The site on this DUF2283 domain-containing protein posed a mixed chemical problem: its strands place acidic side chains, which are costly to bury without a partner, among aromatic and aliphatic ones. The binder was a nanobody. All structures and outcomes described here were computed, and none was measured in an assay.

Target: MPQKVININSKSDYWDYDSLNDSFFVFSKGVQYKSSIEIDGVLLDVGMDNSIVGIEILDAAKRFGISKYDMKNLKQIKADIKVSEESINIKLLLEVSKRNHELPLKLSITGANEMKLPSTSSGTMAVAA

Starting nanobody, for which no reliable binding pose was predicted: QWQLVESGGGLVQAGGSLRLSCTASGFSISITKNGWYRQTAGNEREWVAFIYYGGITTYADSVKGRFTISRDNAKNTVYLQMNSLKPEDTAVYYCAARGYGSFTFSWGQGTPVTVSS

This is the structural model for those sequences.
């Protein structure tokens, strides 16, 4: 079963880890999905208003070099998406709990802005456990 | 109500081909993640192939190079083209779909595939 979303301080972003596919997903609700962009094994889900409504990391446990069990022990997610005329930069910080310690998992990727998203598509996503 | 109906299963000899279809109703597959899974009696369901929102595909190692997942949004249908079939591919094949923001798959009833040697 997917993990429940735990919201702190009224943040409404959600997460899910699909252990069968090793796919980690953070997303928001309230804006209808339009399309996705793939950048280096990360899917960036774009809403009908051109906002970023989801981020999906393919092969997440494999990519971070940790167990699928540890991927389920999420403490915090922070994502920062910056869109410029030429590029999209995605910075992710995931903190998972491992044997009473927080383990930071970081990802920074950059891809071309081929969809020609406006700079107002920049934004953040956050979940705290 | 979301419904998924698989078709195209049957009996085929090793080395042969089958194309499975999964037609959705009550929702558009263009806004879902779609997959094919398979199951033999007494065993856990095994992931086979998955297609993401933007058309990116992933495959289990056991089927890479032999199976191709695709979809036709106009027909609201997901396909699994299975080539170079082996007896080990014998299973009931299930179509699955998960919408944006959903935590669980919706499943079809399954279509049996038997590969004889």
């Amino acid at each position: 079963m997917p993990q429940k979303v735990i919201n702190i301080n009224s943040k409404s972003d959600y997460w899910d880890y699909d252990s069968l596919n090793d796919s980690f997903f953070v997303f928001s609700k309230g804006v209808q999905y339009k399309s996705s962009i793939e950048i280096d094994g990360v899917l960036l889900d774009v809403g009908m208003d051109n906002s970023i409504v989801g981020i999906e990391i393919l092969d997440a446990a494999k990519r971070f070099g940790i167990s699928k069990y540890d991927m389920k022990n999420l403490k915090q997610i922070k994502a920062d998406i910056k869109v410029s005329e030429e590029s999209i930069n995605i910075k992710l910080l995931l903190e998972v709990s491992k044997r009473n310690h927080e383990l930071p998992l970081k990802l920074s990727i950059t891809g071309a802005n081929e969809m020609k998203l406006p700079s107002t598509s920049s934004g953040t996503m956050a979940v705290a456990a | 109500q979301w419904q998924l109906v698989e078709s195209g299963g049957g009996l085929v000899q090793a080395g042969g081909s089958l194309r499975l279809s999964c037609t959705a109703s009550g929702f558009s597959i263009s806004i879902t993640k779609n997959g094919w899974y398979r199951q033999t009696a007494g065993n856990e369901r095994e992931w086979v192939a998955f297609i993401y929102y933007g058309g990116i595909t992933t495959y289990a190692d056991s089927v890479k190079g032999r199976f191709t997942i695709s979809r036709d949004n106009a027909k609201n249908t997901v396909y699994l083209q299975m080539n170079s079939l082996k007896p080990e591919d014998t299973a009931v094949y299930y179509c699955a779909a998960r919408g944006y923001g959903s935590f669980t798959f919706s499943w079809g009833q399954g279509t049996p595939v038997t590969v004889s040697s």

The first design carried Y53F + G101H, and one would expect it to bind more tightly than the start. A defined complex emerged. F53, in CDR2, lay against target F25, Y33 and E56, its backbone hydrogen-bonded to Y33, while H101, in CDR3, rested on target K29. Removing a hydroxyl may have suited the aromatic patch, and replacing glycine may have stiffened the loop, but the effects could not be separated. This became the working design.

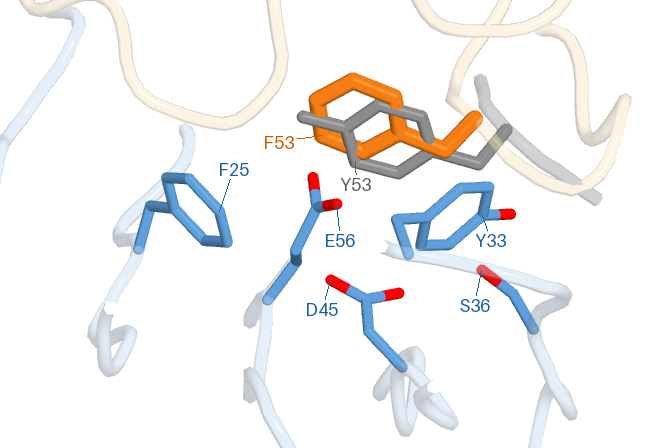
Y53F near target F25, Y33 and E56, with the old side chain gray, the new one orange and target residues blue. Throughout, dashed lines are the polar contacts of just the one model drawn; the text goes by what most predictions agree on, which may be fewer bonds.

Next, Y52N sharply lowered predicted binding. The CDR2 tyrosine had covered target S23, L43, E56 and L58, and with asparagine the nanobody had no dependable placement. A small polar amide was probably a poor substitute for a ring against leucines. Y52 stayed.

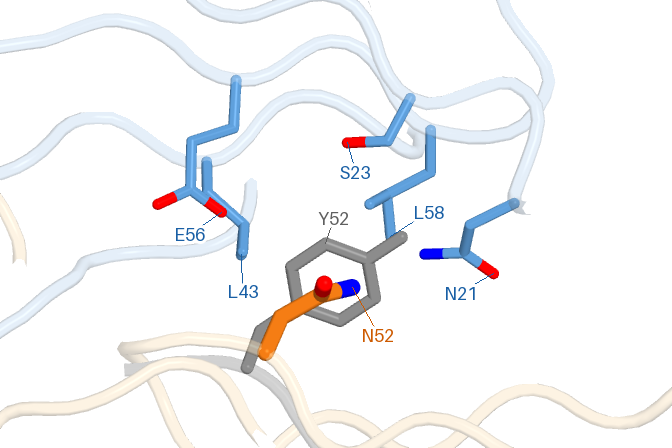
Y52N beside target S23, L43, E56 and L58.

For R98Q, the model expected binding to fall steeply. R98, in CDR3, had formed a salt bridge with target D16, whereas the variant could not be positioned reliably. Glutamine is shorter and neutral, and may have been unable to engage the aspartate. The substitution was dropped.

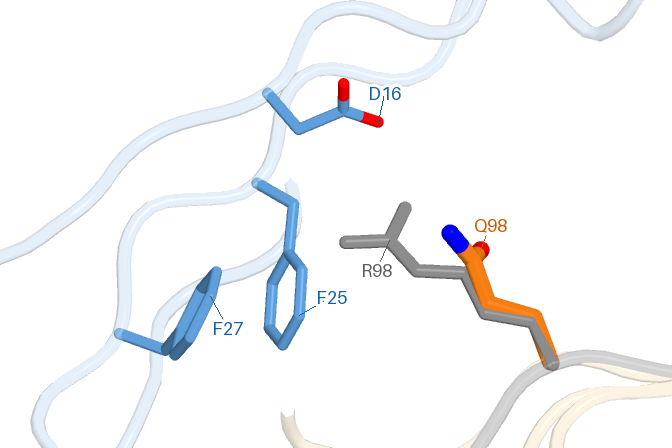
R98Q with target D16, F25 and F27.

One would expect the K33L variant to bind far more weakly than the working design. The CDR1 lysine had paired with target E56, and without it the pose became uncertain. Leucine offers neither a charge nor a side-chain hydrogen bond, so it likely left that carboxylate uncompensated. Lysine was retained.

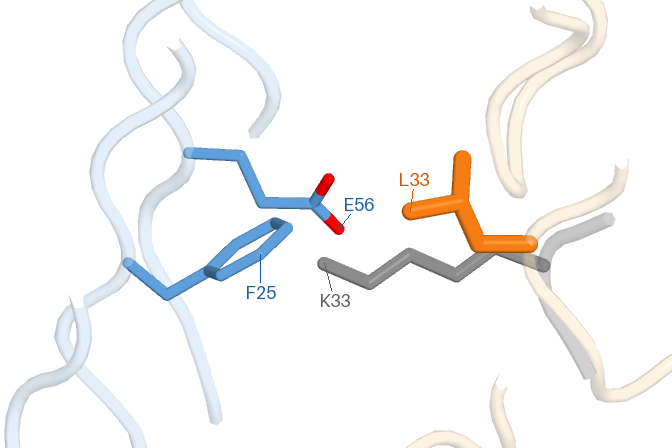
K33L next to target F25 and E56.

In CDR2, I56Y + T58Y lowered modelled binding. Binder I56 had touched target E38 and L43; Y56 kept both, extended to S36 and I37, and hydrogen-bonded to the S36 backbone. Binder T58 had only grazed target L58, while Y58 lay against L58 and D59 and hydrogen-bonded to the latter. Elsewhere, binder Y52 lost contact with target S23. These mostly added contacts did not explain the decline, and the pair was set aside.

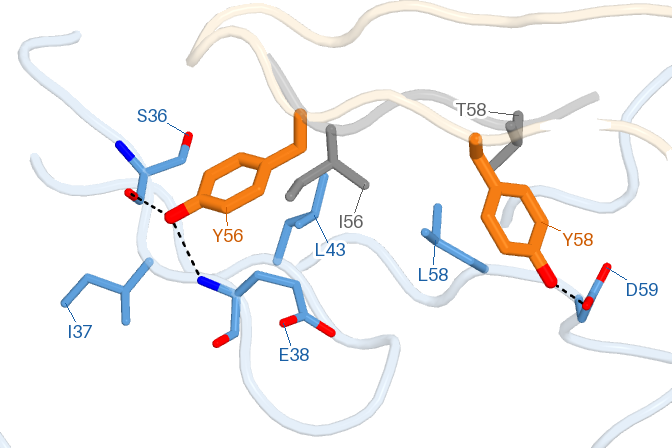
I56Y + T58Y among target S36, I37, E38, L43, L58 and D59.

For Y52N + F105L, binding was predicted to drop severely. No credible complex remained. Binder F105, in CDR3, had merely brushed target D18 and N21, whereas Y52 had sat on the target's leucine patch. Because Y52N alone had been enough to unsettle the pose, this design said little about leucine at 105. Neither substitution was kept.

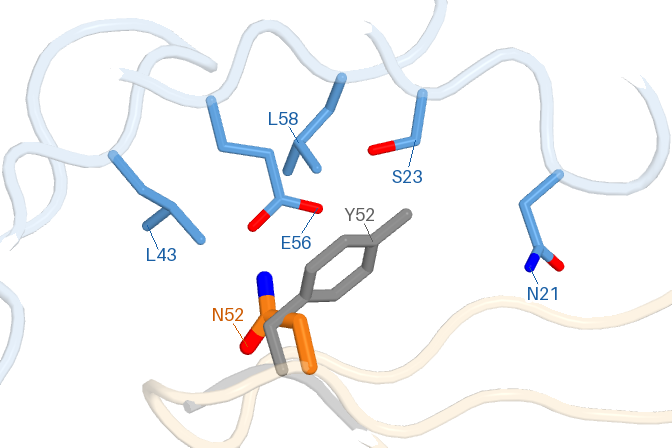
The Y52N substitution of this pair, with target N21, S23, L43, E56 and L58.

One would expect F53K + Y100N to give a much weaker binder. Y100, in CDR3, had nestled among target F25, F27, Y33, D45 and V53, hydrogen-bonding to D45 and to the backbone of V53 and G54. Binder F53 had shared that aromatic surface. With both rings replaced by polar groups, the model found no convincing arrangement, plausibly because the patch lost its cover. The blame could not be apportioned, and both rings stayed.

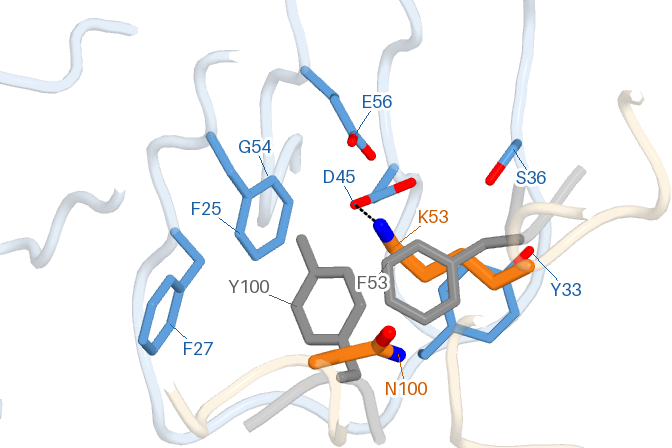
F53K + Y100N with target F25, F27, Y33, D45 and E56.

Within CDR3, H101R + F103G greatly reduced computed binding. H101 had leaned on target K29 and F103 on target Y14 and F27, but the variant had no well-defined pose. Arginine may have been repelled by the lysine, or glycine may have cost aromatic packing and loosened the loop. The working design was unchanged.

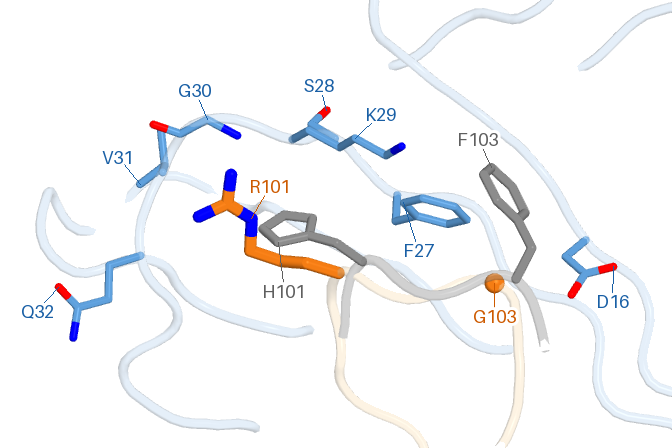
H101R + F103G near target D16, F27 and K29.

For F53Y + F103A, the model expected binding to fall. Binder Y53 still met target Y33, but lacked the backbone hydrogen bond and the contacts with F25 and E56. A103 touched target D16 in place of Y14 and F27. Binder F50, Y52 and Y100 also parted from target N21, S23 and F27, respectively. Thinner packing across the interface was a likely cause, though either substitution could have produced it. Both were discarded.

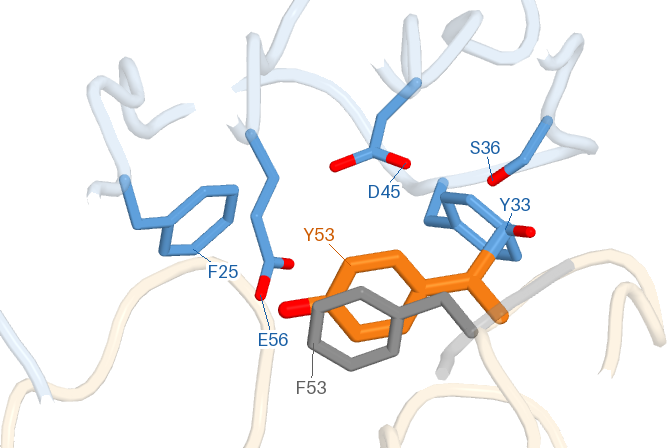
F53Y beside target F25, Y33 and E56.

One would expect the R98N variant to hold the target far less tightly. As with glutamine, replacing the arginine that paired with target D16 left the binding mode unresolved. Together the two results suggested that a small amide lacked the reach or bulk needed here. R98N was not carried forward.

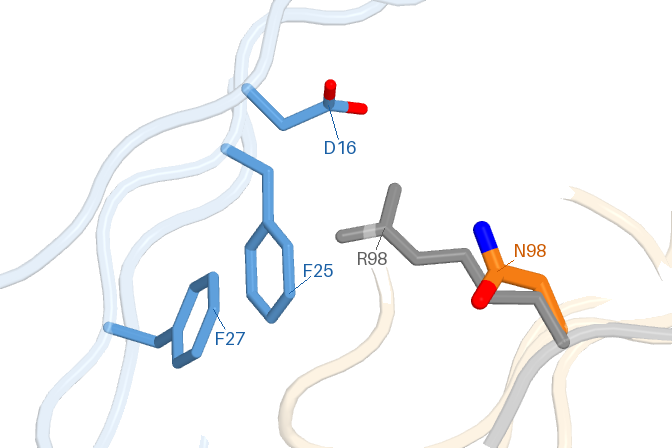
R98N with target D16, F25 and F27.

On its own, I56Y raised predicted binding. The tyrosine kept the isoleucine's contacts with target E38 and L43 and added L58, so the broader ring probably covered the leucine patch more fully. This pointed to T58Y as the liability in the earlier pair, at least alongside Y56. I56Y joined the working design.

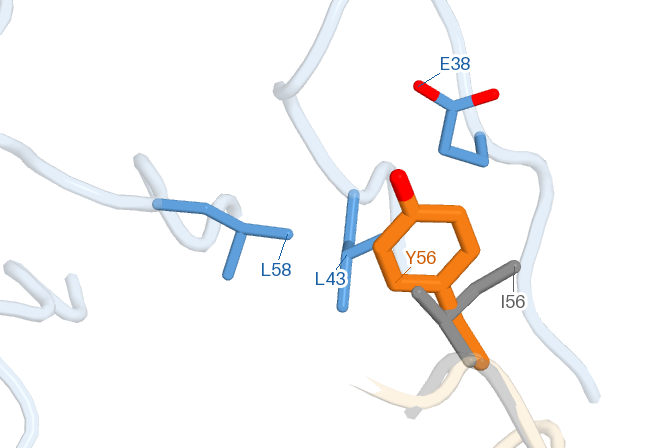
I56Y against target E38, L43 and L58.

For R98Y + F105Y, binding was expected to rise. Binder Y98 exchanged the salt bridge with target D16 for a hydrogen bond and laid its ring against D18 and F25. Binder position 105, previously at the fringe, now hydrogen-bonded to target D18 and pressed against D18 and L20.

The pose shifted as well. Binder K33 gained a salt bridge to target D18 and a hydrogen bond to S23, and binder Y52 a hydrogen bond to target N21. In return, the hydrogen bonds from binder Y37 to target N21 and from the binder G54 backbone to target Y33 disappeared, and binder F53 left target F25. A positive charge at 98 thus appeared dispensable in this setting, perhaps because tyrosine could reach the acid while also packing. Both substitutions entered the working design.

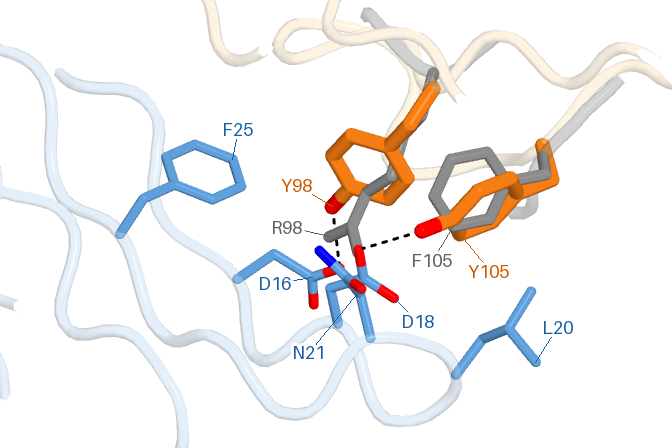
R98Y + F105Y among target D16, D18, L20, N21 and F25.

One would expect the reversion Y105F to weaken binding considerably. Phenylalanine still contacted target D18 and L20 but could not hydrogen-bond to the aspartate. Binder Y37 regained its bond to target N21 as Y52 lost its own, and binder Y100 came away from target F27. Since only a hydroxyl had been removed, its bond to D18 seemed to anchor the shifted arrangement, and R98Y alone did not account for the preceding gain. Y105 was kept.

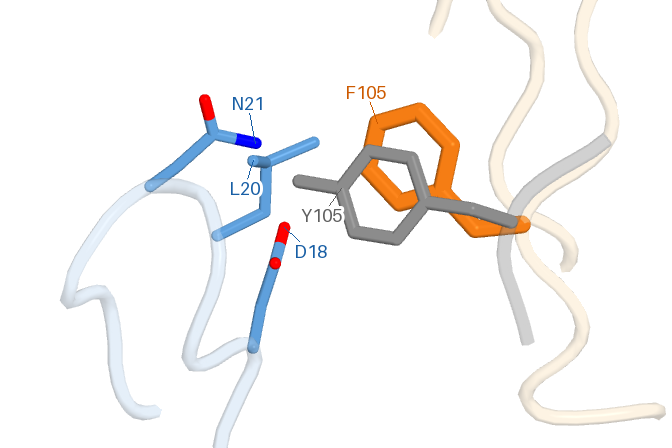
Y105F beside target D18, L20 and N21.

The pair Y100A + H101F lowered modelled binding. In the shifted pose, binder Y100 had lain on target F25, F27 and E56 and hydrogen-bonded to E56; alanine reached only F27. Binder H101 had touched target Y14, and phenylalanine extended this to F27 and K29. Binder F53 recovered target F25, while F103 lost target W15. The added packing apparently did not repay the missing tyrosine, although neither substitution was tested alone. The pair was rejected.

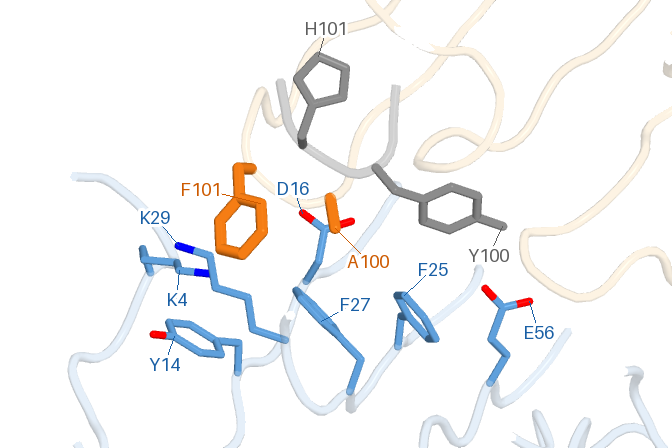
Y100A + H101F with target Y14, F25, F27, K29 and E56.

For Y52L + H101F, the model expected a large fall in binding. Y52 had hydrogen-bonded to target N21 and covered L43, E56 and L58, with H101 resting on target Y14; the variant yielded no trustworthy pose. Because the previous design had kept a pose with F101, suspicion fell on Y52L, suggesting that hydrophobicity could not stand in for the ring and its hydroxyl. Neither substitution was adopted.

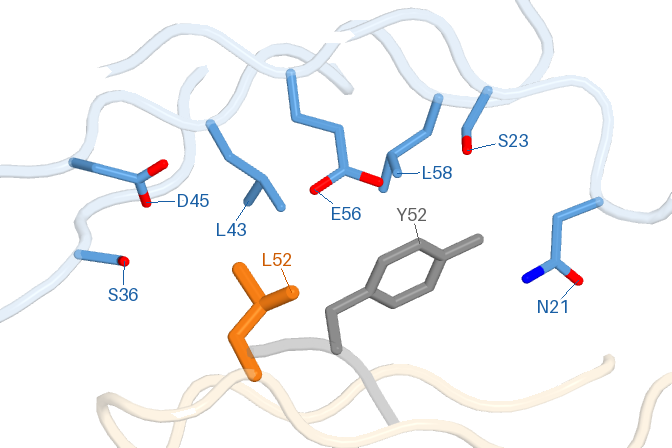
Y52L near target N21, L43, E56 and L58.

The best design overall carried Y53F + I56Y + R98Y + G101H + F105Y. It had a confidently modelled interface and was predicted to bind far better than the start.

Final sequence: QWQLVESGGGLVQAGGSLRLSCTASGFSISITKNGWYRQTAGNEREWVAFIYFGGYTTYADSVKGRFTISRDNAKNTVYLQMNSLKPEDTAVYYCAAYGYHSFTYSWGQGTPVTVSS

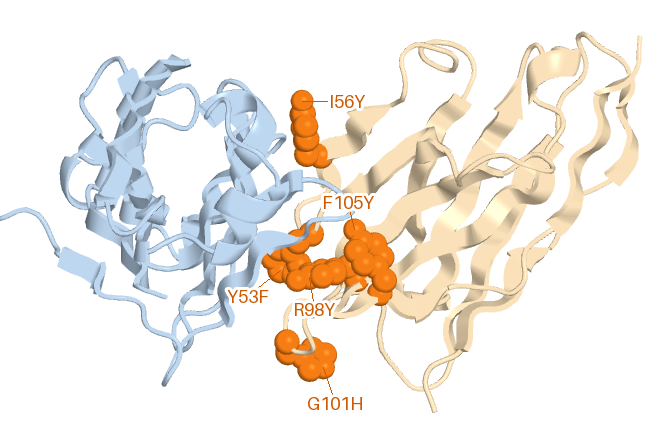
The whole final complex, with the target pale blue, the binder pale orange and the side chains that differ from the start as orange spheres.

For this target, the predictions favored a largely aromatic binding surface that also supplied partners for the acids. Binder position 33 called for a positive side chain, with lysine bridging target D18 and E56. Tyrosines at binder 98, 100 and 105 combined packing with hydrogen bonds to target D16, E56 and D18, respectively, and the hydroxyl at 105 had the most direct support. Tyrosines at binder 52 and 56 covered target L43 and L58. Binder F53 met target Y33, and H101 and F103 met target Y14, though these three were only ever changed in pairs. Framework Y37 and W107, never varied, flanked target L20.

The predictions disfavored small amides at binder 52 or 98, leucine at 33, loss of the hydroxyl at 105, and a tyrosine at 58 alongside Y56. Pairs that stripped a ring from 52, 53, 100 or 103 also fared poorly. Extra contacts alone did not ensure a predicted gain; the preferred pattern was rings over the nonpolar patches, with hydroxyls or a lysine within reach of the carboxylates.